A glutamate, lying on a strand near several hydrophobic side chains, marks the site studied here on a peptidylprolyl isomerase from Pseudomonadota. The binder is a nanobody.

Target sequence: MEEYFSMNSPKFDAIEVSHILLDDEGKAKEMISYLRDDPDAFAEMAREHSIADTKDSGGVIGKVLRGSLKPDIEAKIFNAAVGDLLGPFASLDRSCFEIFAVTAKYPAQLDEDVASEIKRLLREQWLMTRAQEHIIEAL

Starting nanobody sequence: QVQLVETGGGLVQPGGSLRLSCTASGFTFGNYLMTWYRQAPGKQRELVAVINYDGSRTNYTDSVRGRFTISRDNTKNMVYLQMNSLKPEDTAVYYCNVYPLNSWGQGTQVTVSS

Predicted starting complex, target first:
């Protein structure tokens, strides 16, 4: 199990991101275009325009564990380069639009950081899912 | 602005049940992992349950496994915690939280006492 998990583990366990949350799609598209031209303005734009509580810290979310986001969005974030901007991503009811900035990537390993309990719980479930997929394929 | 509002707490006898609700707004709810935490007086907050973006994966701390069930309804932006077979040690303020945004509600008090 550990050897299989290691062979199929994502390159990174966690990634650091910031975000801007907006209530208008057109505004979100203009915002990401602007920030691609002036990435250093991200924190200022978050403080001025984001509707998320993180606006007060310039949009900083911090570490995002693999398994904690919707898979299509997560795949884009974890495959992005440090410095990349992603989005806008709409909420289900399209009332909110979210832009992410990738600010750091961490290698796959077990440790005692701030999110360690959630990480352990998510990793345990991920291992069980991979094992079940192999059993189904063998049948 | 992210808002999380917990309801459904109360006083219940040992062995009883309660259903907690968390109403979420102001973020892309269906994209995020949601959690329940609890905090007893004089103790640190502890993780109780976790549920992924669509509710297909859940997990629990050992002390509640088999007694509590976390669920979500993404069409209503709601997270639930069904608590069965309640014990006095489950007495705490219960909070829902959105990981990794780390936004918290005011909590709802659960008291298990005869």

All structures and binding outcomes here are computational estimates, and none has been measured. Each variant is compared with the template, the best design so far. Substituted residues always belong to the nanobody, and the residues they touch belong to the target. Numbering is sequential along each chain and follows no antibody scheme.

## Variant 1

Problem: Tyr53 in CDR2 rests on the target's Lys70 and Pro71. Tyr99 in CDR3 lies against Leu65, Ser68 and Ile118 and hydrogen-bonds to the backbone of Lys63 and Leu65. What follows from Tyr53 to Leu with Tyr99 to Ser?

Solution: Predicted binding is greatly reduced, and no reliable complex emerges. Losing either ring could be responsible, though serine gives up more surface.

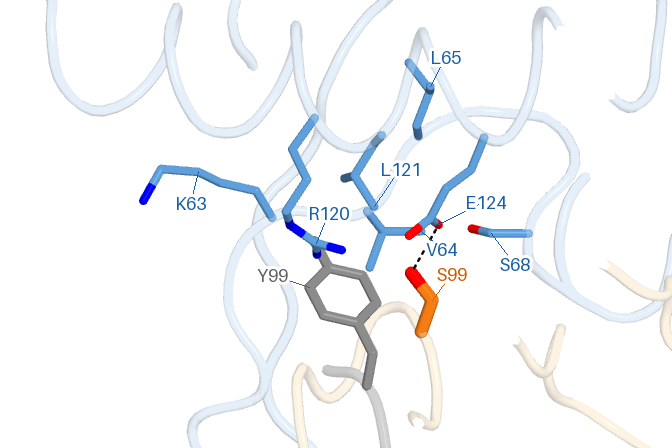
Tyr99 to Ser near the target's Lys63, Leu65 and Ser68, with the old side chain gray, the new one orange and target residues blue. Throughout, dashed lines are the polar contacts of just the one model drawn; the text follows the consensus of the predictions, so the two can differ.

## Variant 2

Problem: Phe27 in CDR1 only grazes the target's Leu21 and Cys96, while Tyr53 covers Lys70 and Pro71. How do Phe27 to Trp and Tyr53 to Phe fare?

Solution: The pair is predicted to improve binding, and this variant becomes the template. In a shifted pose, Trp27 meets the target's His19, Asp53 and Thr54 and hydrogen-bonds to Asp53. Phe53 keeps both contacts without a hydroxyl. The indole's reach may help, but neither substitution is tested alone.

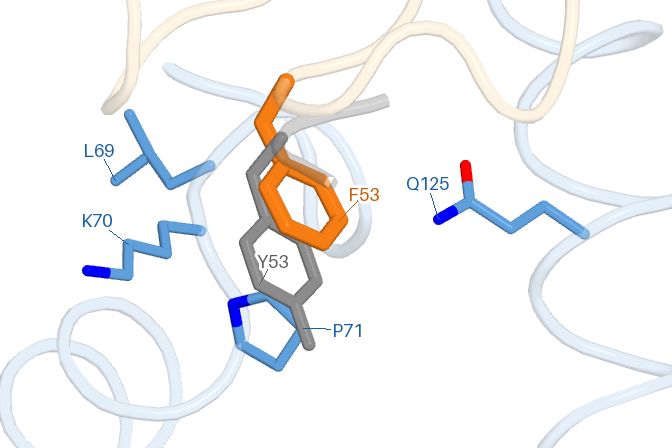
Tyr53 to Phe beside the target's Lys70 and Pro71.

## Variant 3

Problem: Gly26 in CDR1 brushes the target's Leu21, Ile51, Ala52 and Asp53, and Tyr99 still lies against Leu65, Ser68 and Ile118. What do Gly26 to Ser and Tyr99 to His do?

Solution: They are predicted to impair binding severely, leaving the pose uncertain. Serine may restrict the loop, or the smaller, more polar histidine may suit the hydrophobic patch poorly.

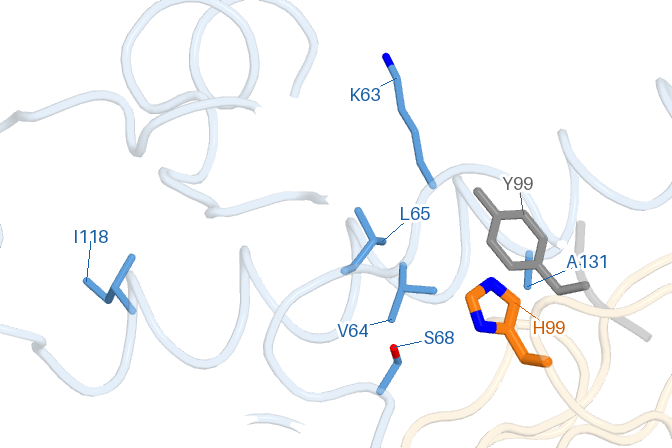
Tyr99 to His near the target's Leu65, Ser68 and Ile118.

## Variant 4

Problem: Leu101 in CDR3 touches the target's Thr54 and Ile61. What happens when Leu101 to Glu accompanies Tyr99 to His, at the Leu65 patch?

Solution: This is a far poorer predicted binder, with no dependable pose. A charge against Ile61 could be costly, but His99 is common to this loss and the previous one.

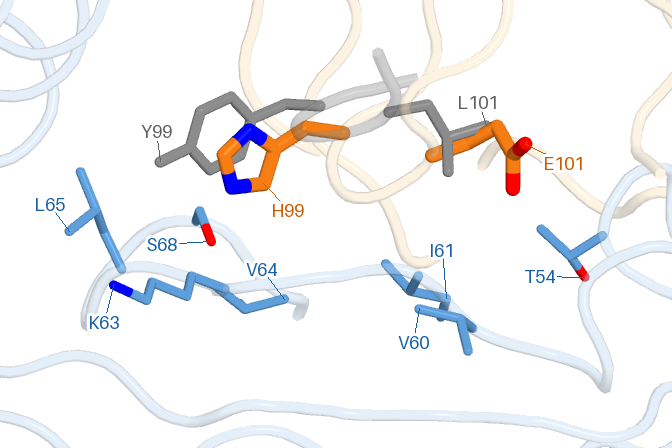
Tyr99 to His and Leu101 to Glu, laid onto the template's pose near the target's Thr54, Ile61 and Leu65.

## Variant 5

Problem: Gly30 in CDR1 has slight contact with the target's Lys70, as Asn52 in CDR2 has with Gln125. What is the effect of Gly30 to Lys and Asn52 to Glu?

Solution: Predicted binding is sharply reduced, and the nanobody cannot be placed reliably. The sparse original contacts do not explain this. Repulsion from Lys70 or altered loop shape are possibilities.

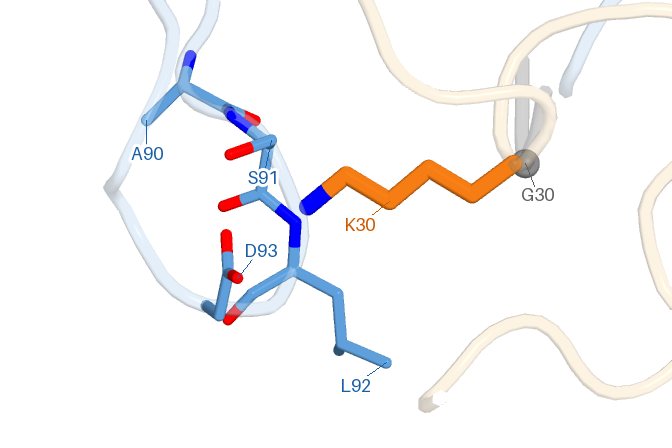
Gly30 to Lys, laid onto the template's pose near the target's Ser91, Leu92 and Asp93.

## Variant 6

Problem: Gly26 skims the target's Ile51 and its neighbors, and Thr28 in CDR1 sits against Ser91. How does the interface respond to Gly26 to Asp with Thr28 to Lys?

Solution: The variant is a much poorer predicted binder and has no trustworthy pose. Aspartate might be repelled by the target's Asp53, or lysine might be too long for the threonine's place.

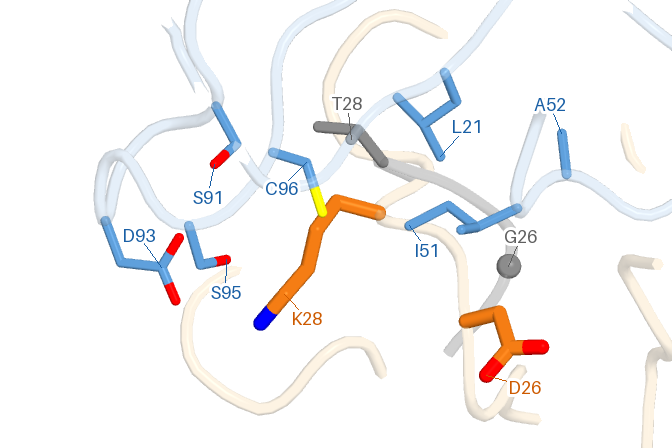
Gly26 to Asp and Thr28 to Lys, laid onto the template's pose near the target's Ile51, Ala52 and Ser91.

## Variant 7

Problem: Leu33 in CDR1 rests on the target's Ser68, and their backbones share a hydrogen bond. What comes of Leu33 to Glu together with Gly26 to Asn, near Ile51?

Solution: Predicted binding is greatly reduced, and the complex is unresolved. Glutamate may fit poorly where leucine packed. This is also another loss involving Gly26, whose flexibility may matter.

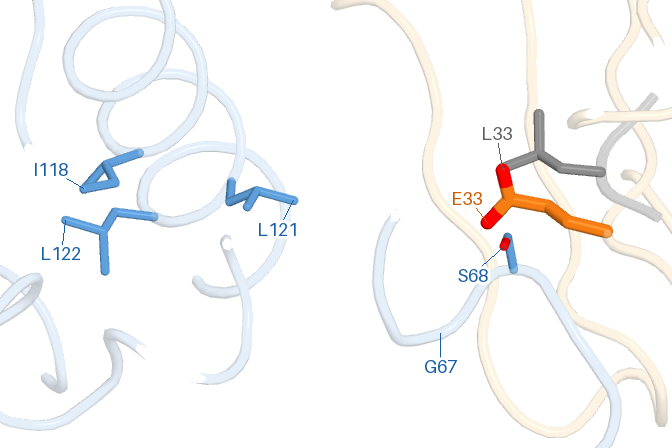
Leu33 to Glu near the target's Ser68, Ile118 and Leu122.

## Variant 8

Problem: With Leu33 against the target's Ser68 and Asn52 at the edge of Gln125, what do the conservative substitutions Leu33 to Ile and Asn52 to Thr bring?

Solution: Even these are predicted to impair binding heavily, with no convincing pose. Both new side chains branch close to the backbone, which could disturb the loops or the hydrogen bond to Ser68.

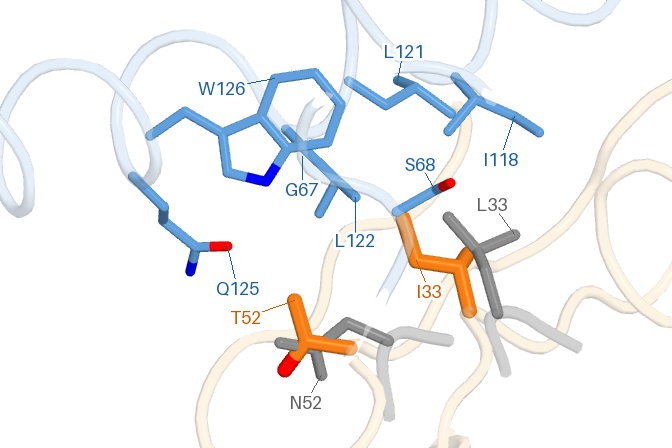
Leu33 to Ile and Asn52 to Thr near the target's Ser68, Leu122 and Gln125.

## Variant 9

Problem: Asn31 in CDR1 touches the target's Ile73, hydrogen-bonds to the strand glutamate, Glu98, and pairs its backbone with that of Lys70. Tyr99 covers the Leu65 patch. What about Asn31 to Ser with Tyr99 to Leu?

Solution: The result is a far poorer predicted binder whose placement is unclear. Serine may fall short of Glu98, and leucine, though hydrophobic, lacks the ring's flat face.

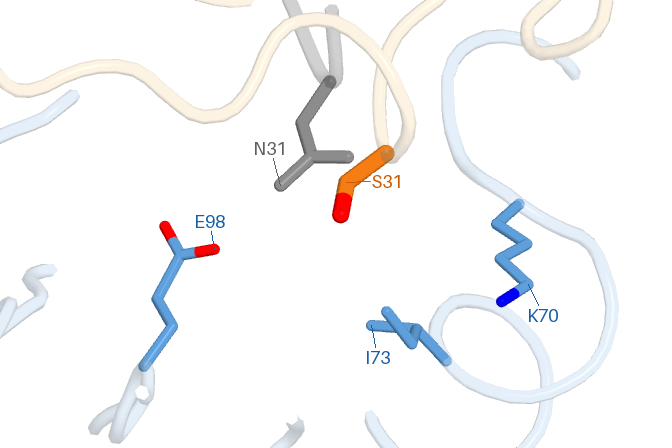
Asn31 to Ser beside the target's Lys70, Ile73 and Glu98.

## Variant 10

Problem: Trp27 contacts the target's His19, Asp53 and Thr54, and framework residue Asn59 touches Leu121 at the end of CDR2. Where do Trp27 to Arg and Asn59 to Val lead?

Solution: Predicted binding is much reduced. In a shifted pose, Arg27 merely grazes Cys96 and forms no salt bridge with Asp53. Val59 keeps Leu121 and adds Gln125. The nanobody's Ser103 gains a hydrogen bond to Asp53, but its Gln1 and Leu101 lose contacts. Position 27 may prefer a ring, although valine could share the blame.

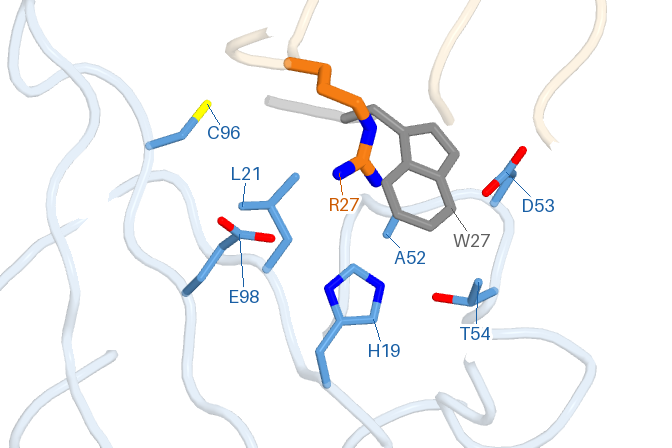
Trp27 to Arg near the target's His19, Asp53 and Cys96.

## Variant 11

Problem: Leu33 and Tyr99 both lean on the target's Ser68, and Tyr99 also reaches Leu65 and Ile118. What results from Leu33 to Val and Tyr99 to Val?

Solution: These are predicted to impair binding greatly, and no pose is credible. Shortening both side chains probably leaves gaps around Ser68.

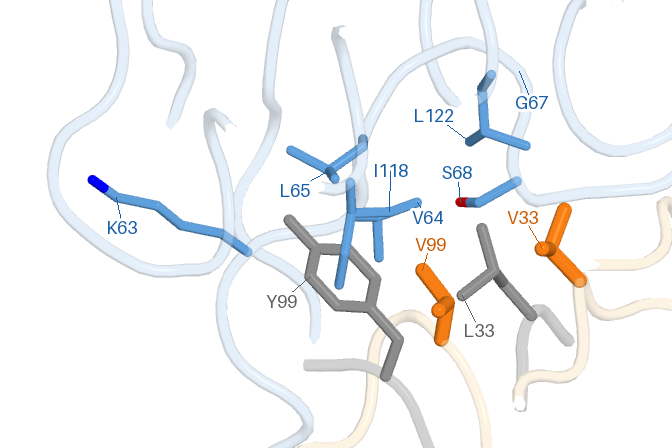
Leu33 to Val and Tyr99 to Val around the target's Leu65, Ser68 and Ile118.

## Variant 12

Problem: Tyr32 in CDR1 lies against the target's Leu69, Glu98 and Phe100 and hydrogen-bonds to Glu98. Phe53 covers Lys70 and Pro71. How do Tyr32 to Arg and Phe53 to Tyr compare?

Solution: Predicted binding is severely reduced, without a reliable pose. Tyr53 was accommodated in the starting design, so suspicion falls on Arg32. It could pair with Glu98 in principle, but probably suits the hydrophobic surroundings poorly.

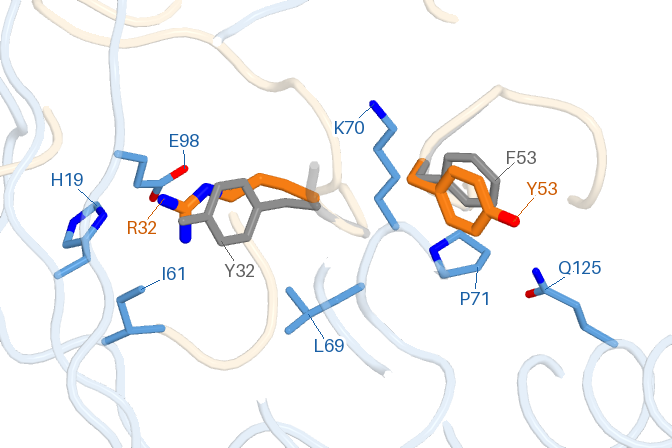
Tyr32 to Arg and Phe53 to Tyr, laid onto the template's pose near the target's Leu69, Pro71 and Glu98.

## Variant 13

Problem: Asn59 meets the target's Leu121, and Tyr99 spans Leu65, Ser68 and Ile118. What is the outcome of Asn59 to Ile with Tyr99 to Val?

Solution: This is a much poorer predicted binder, lacking a well-defined complex. Val59 still allowed a pose in variant 10, which hints that losing Tyr99 is the larger disruption.

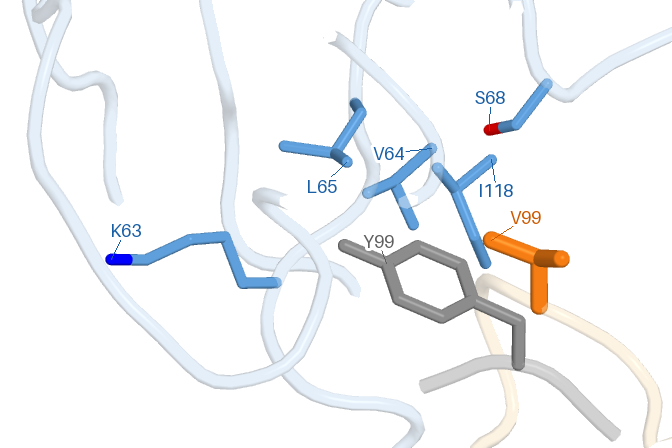
Tyr99 to Val near the target's Leu65, Ser68 and Ile118.

## Variant 14

Problem: Asn31 hydrogen-bonds to the target's Glu98 and the Lys70 backbone, while Leu33 pairs with the Ser68 backbone. What changes with Asn31 to Asp and Leu33 to Tyr?

Solution: Predicted binding is greatly reduced. The pose shifts, and Asp31 forms a salt bridge with Lys70 but sits near the like charge of Glu98. Tyr33 touches Ser68 and Leu122 and hydrogen-bonds to the Gly67 backbone. Both original backbone pairings disappear, which, with the repulsion, probably outweighs the gains.

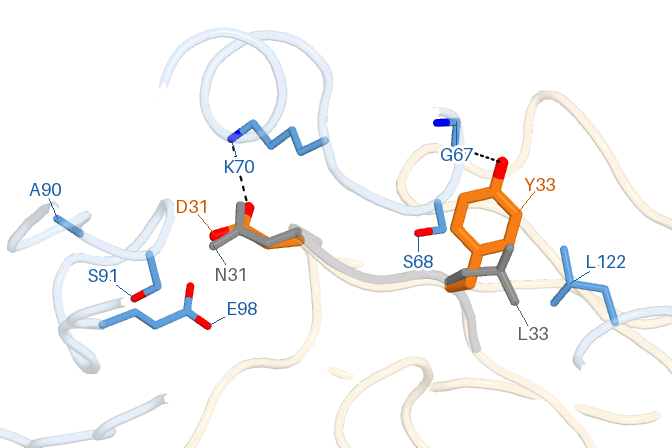
Asn31 to Asp and Leu33 to Tyr near the target's Ser68, Lys70 and Glu98, with the template laid onto the new pose.

## Variant 15

Problem: Phe53 rests on the target's Lys70 and Pro71, and Tyr99 on Leu65, Ser68 and Ile118. What do Phe53 to Leu and Tyr99 to Leu achieve?

Solution: They are predicted to impair binding drastically, leaving the arrangement in doubt. Hydrophobicity alone seems insufficient at one or both positions.

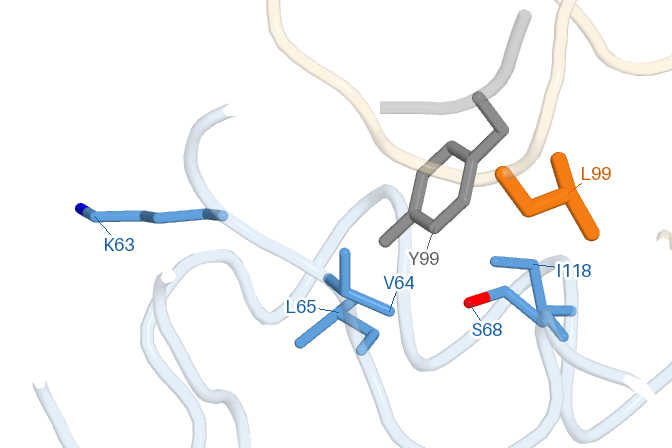
Tyr99 to Leu near the target's Leu65, Ser68 and Ile118.

## Variant 16

Problem: Trp27 touches the target's His19 and Thr54 and hydrogen-bonds to Asp53. Leu101 contacts Thr54 and Ile61. What follows from Trp27 to His and Leu101 to Thr?

Solution: Predicted binding is improved, and this variant becomes the template. His27 only brushes Leu21, Ser91 and Cys96, while Thr101 retains both contacts. The nanobody's Ser103 now lies against the target's Asp53 and hydrogen-bonds to its backbone, and Thr28 gains contact with Glu98. Smaller side chains may let these neighbors settle closer, though credit cannot be divided. The tryptophan's contacts appear dispensable.

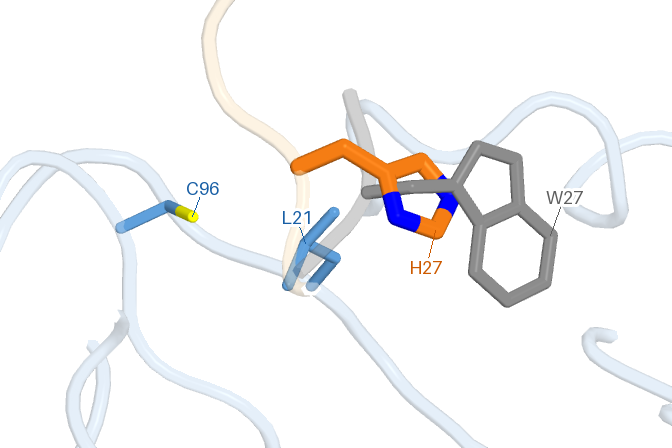
Trp27 to His near the target's Leu21 and Cys96, with the previous template laid onto the new pose.

## Variant 17

Problem: Tyr32 now touches the target's Ile61, Leu69 and Phe100 and hydrogen-bonds to Glu98. Ser103 in CDR3 bonds to the Asp53 backbone. How do Tyr32 to Leu and Ser103 to Leu fare?

Solution: The variant is a far poorer predicted binder, with no secure pose. Leucine side chains cannot make hydrogen bonds, and Leu32 also gives up the ring's packing, so either change may contribute.

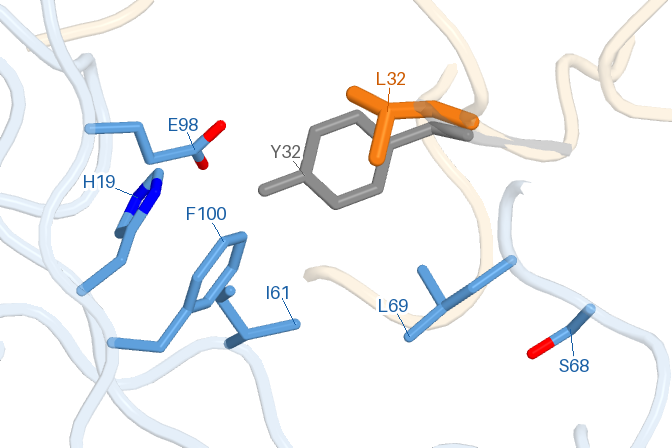
Tyr32 to Leu, laid onto the template's pose near the target's Leu69, Glu98 and Phe100.

## What the target wants

The best design is variant 16, a far better predicted binder than the start, with a confidently modelled interface. It carries Phe27 to His, Tyr53 to Phe and Leu101 to Thr.

Final nanobody sequence: QVQLVETGGGLVQPGGSLRLSCTASGHTFGNYLMTWYRQAPGKQRELVAVINFDGSRTNYTDSVRGRFTISRDNTKNMVYLQMNSLKPEDTAVYYCNVYPTNSWGQGTQVTVSS

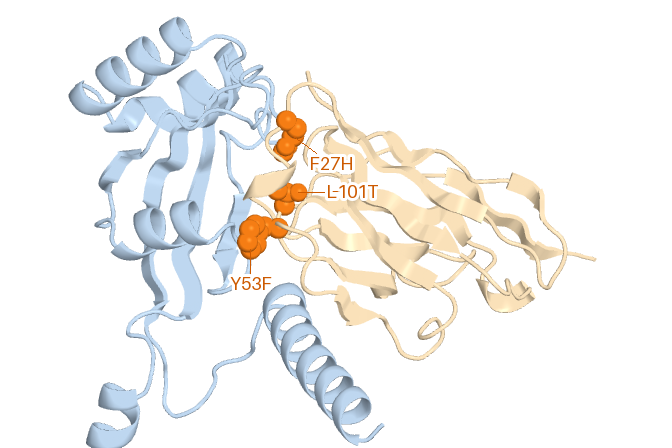
The final complex, with the target pale blue, the nanobody pale orange and side chains that differ from the start as orange spheres.

Because substitutions come in pairs, each single-position preference is an inference. The predictions favor neutral hydrogen-bonding groups around the target's Glu98, supplied by the nanobody's Thr28, Asn31 and Tyr32, whose ring also covers Ile61, Leu69 and Phe100. They favor keeping Asn31 and Leu33, which pair with the backbone of the target's Lys70 and Ser68.

Elsewhere they favor aromatic rings: the nanobody's Phe53 over Lys70 and Pro71, and its Tyr99 against Ser68 and Ile118. Every variant that replaces Tyr99 is a far poorer predicted binder. CDR3 completes the interface with compact residues, Pro100 and Thr101 on the target's Ile61 and Ser103 at Asp53. Position 27 accepts several rings, with histidine in the best design.

The predictions argue against replacing Gly26, putting a negative charge beside Glu98, trading rings for aliphatic side chains, or adding charged residues to these loops in the hope of a salt bridge.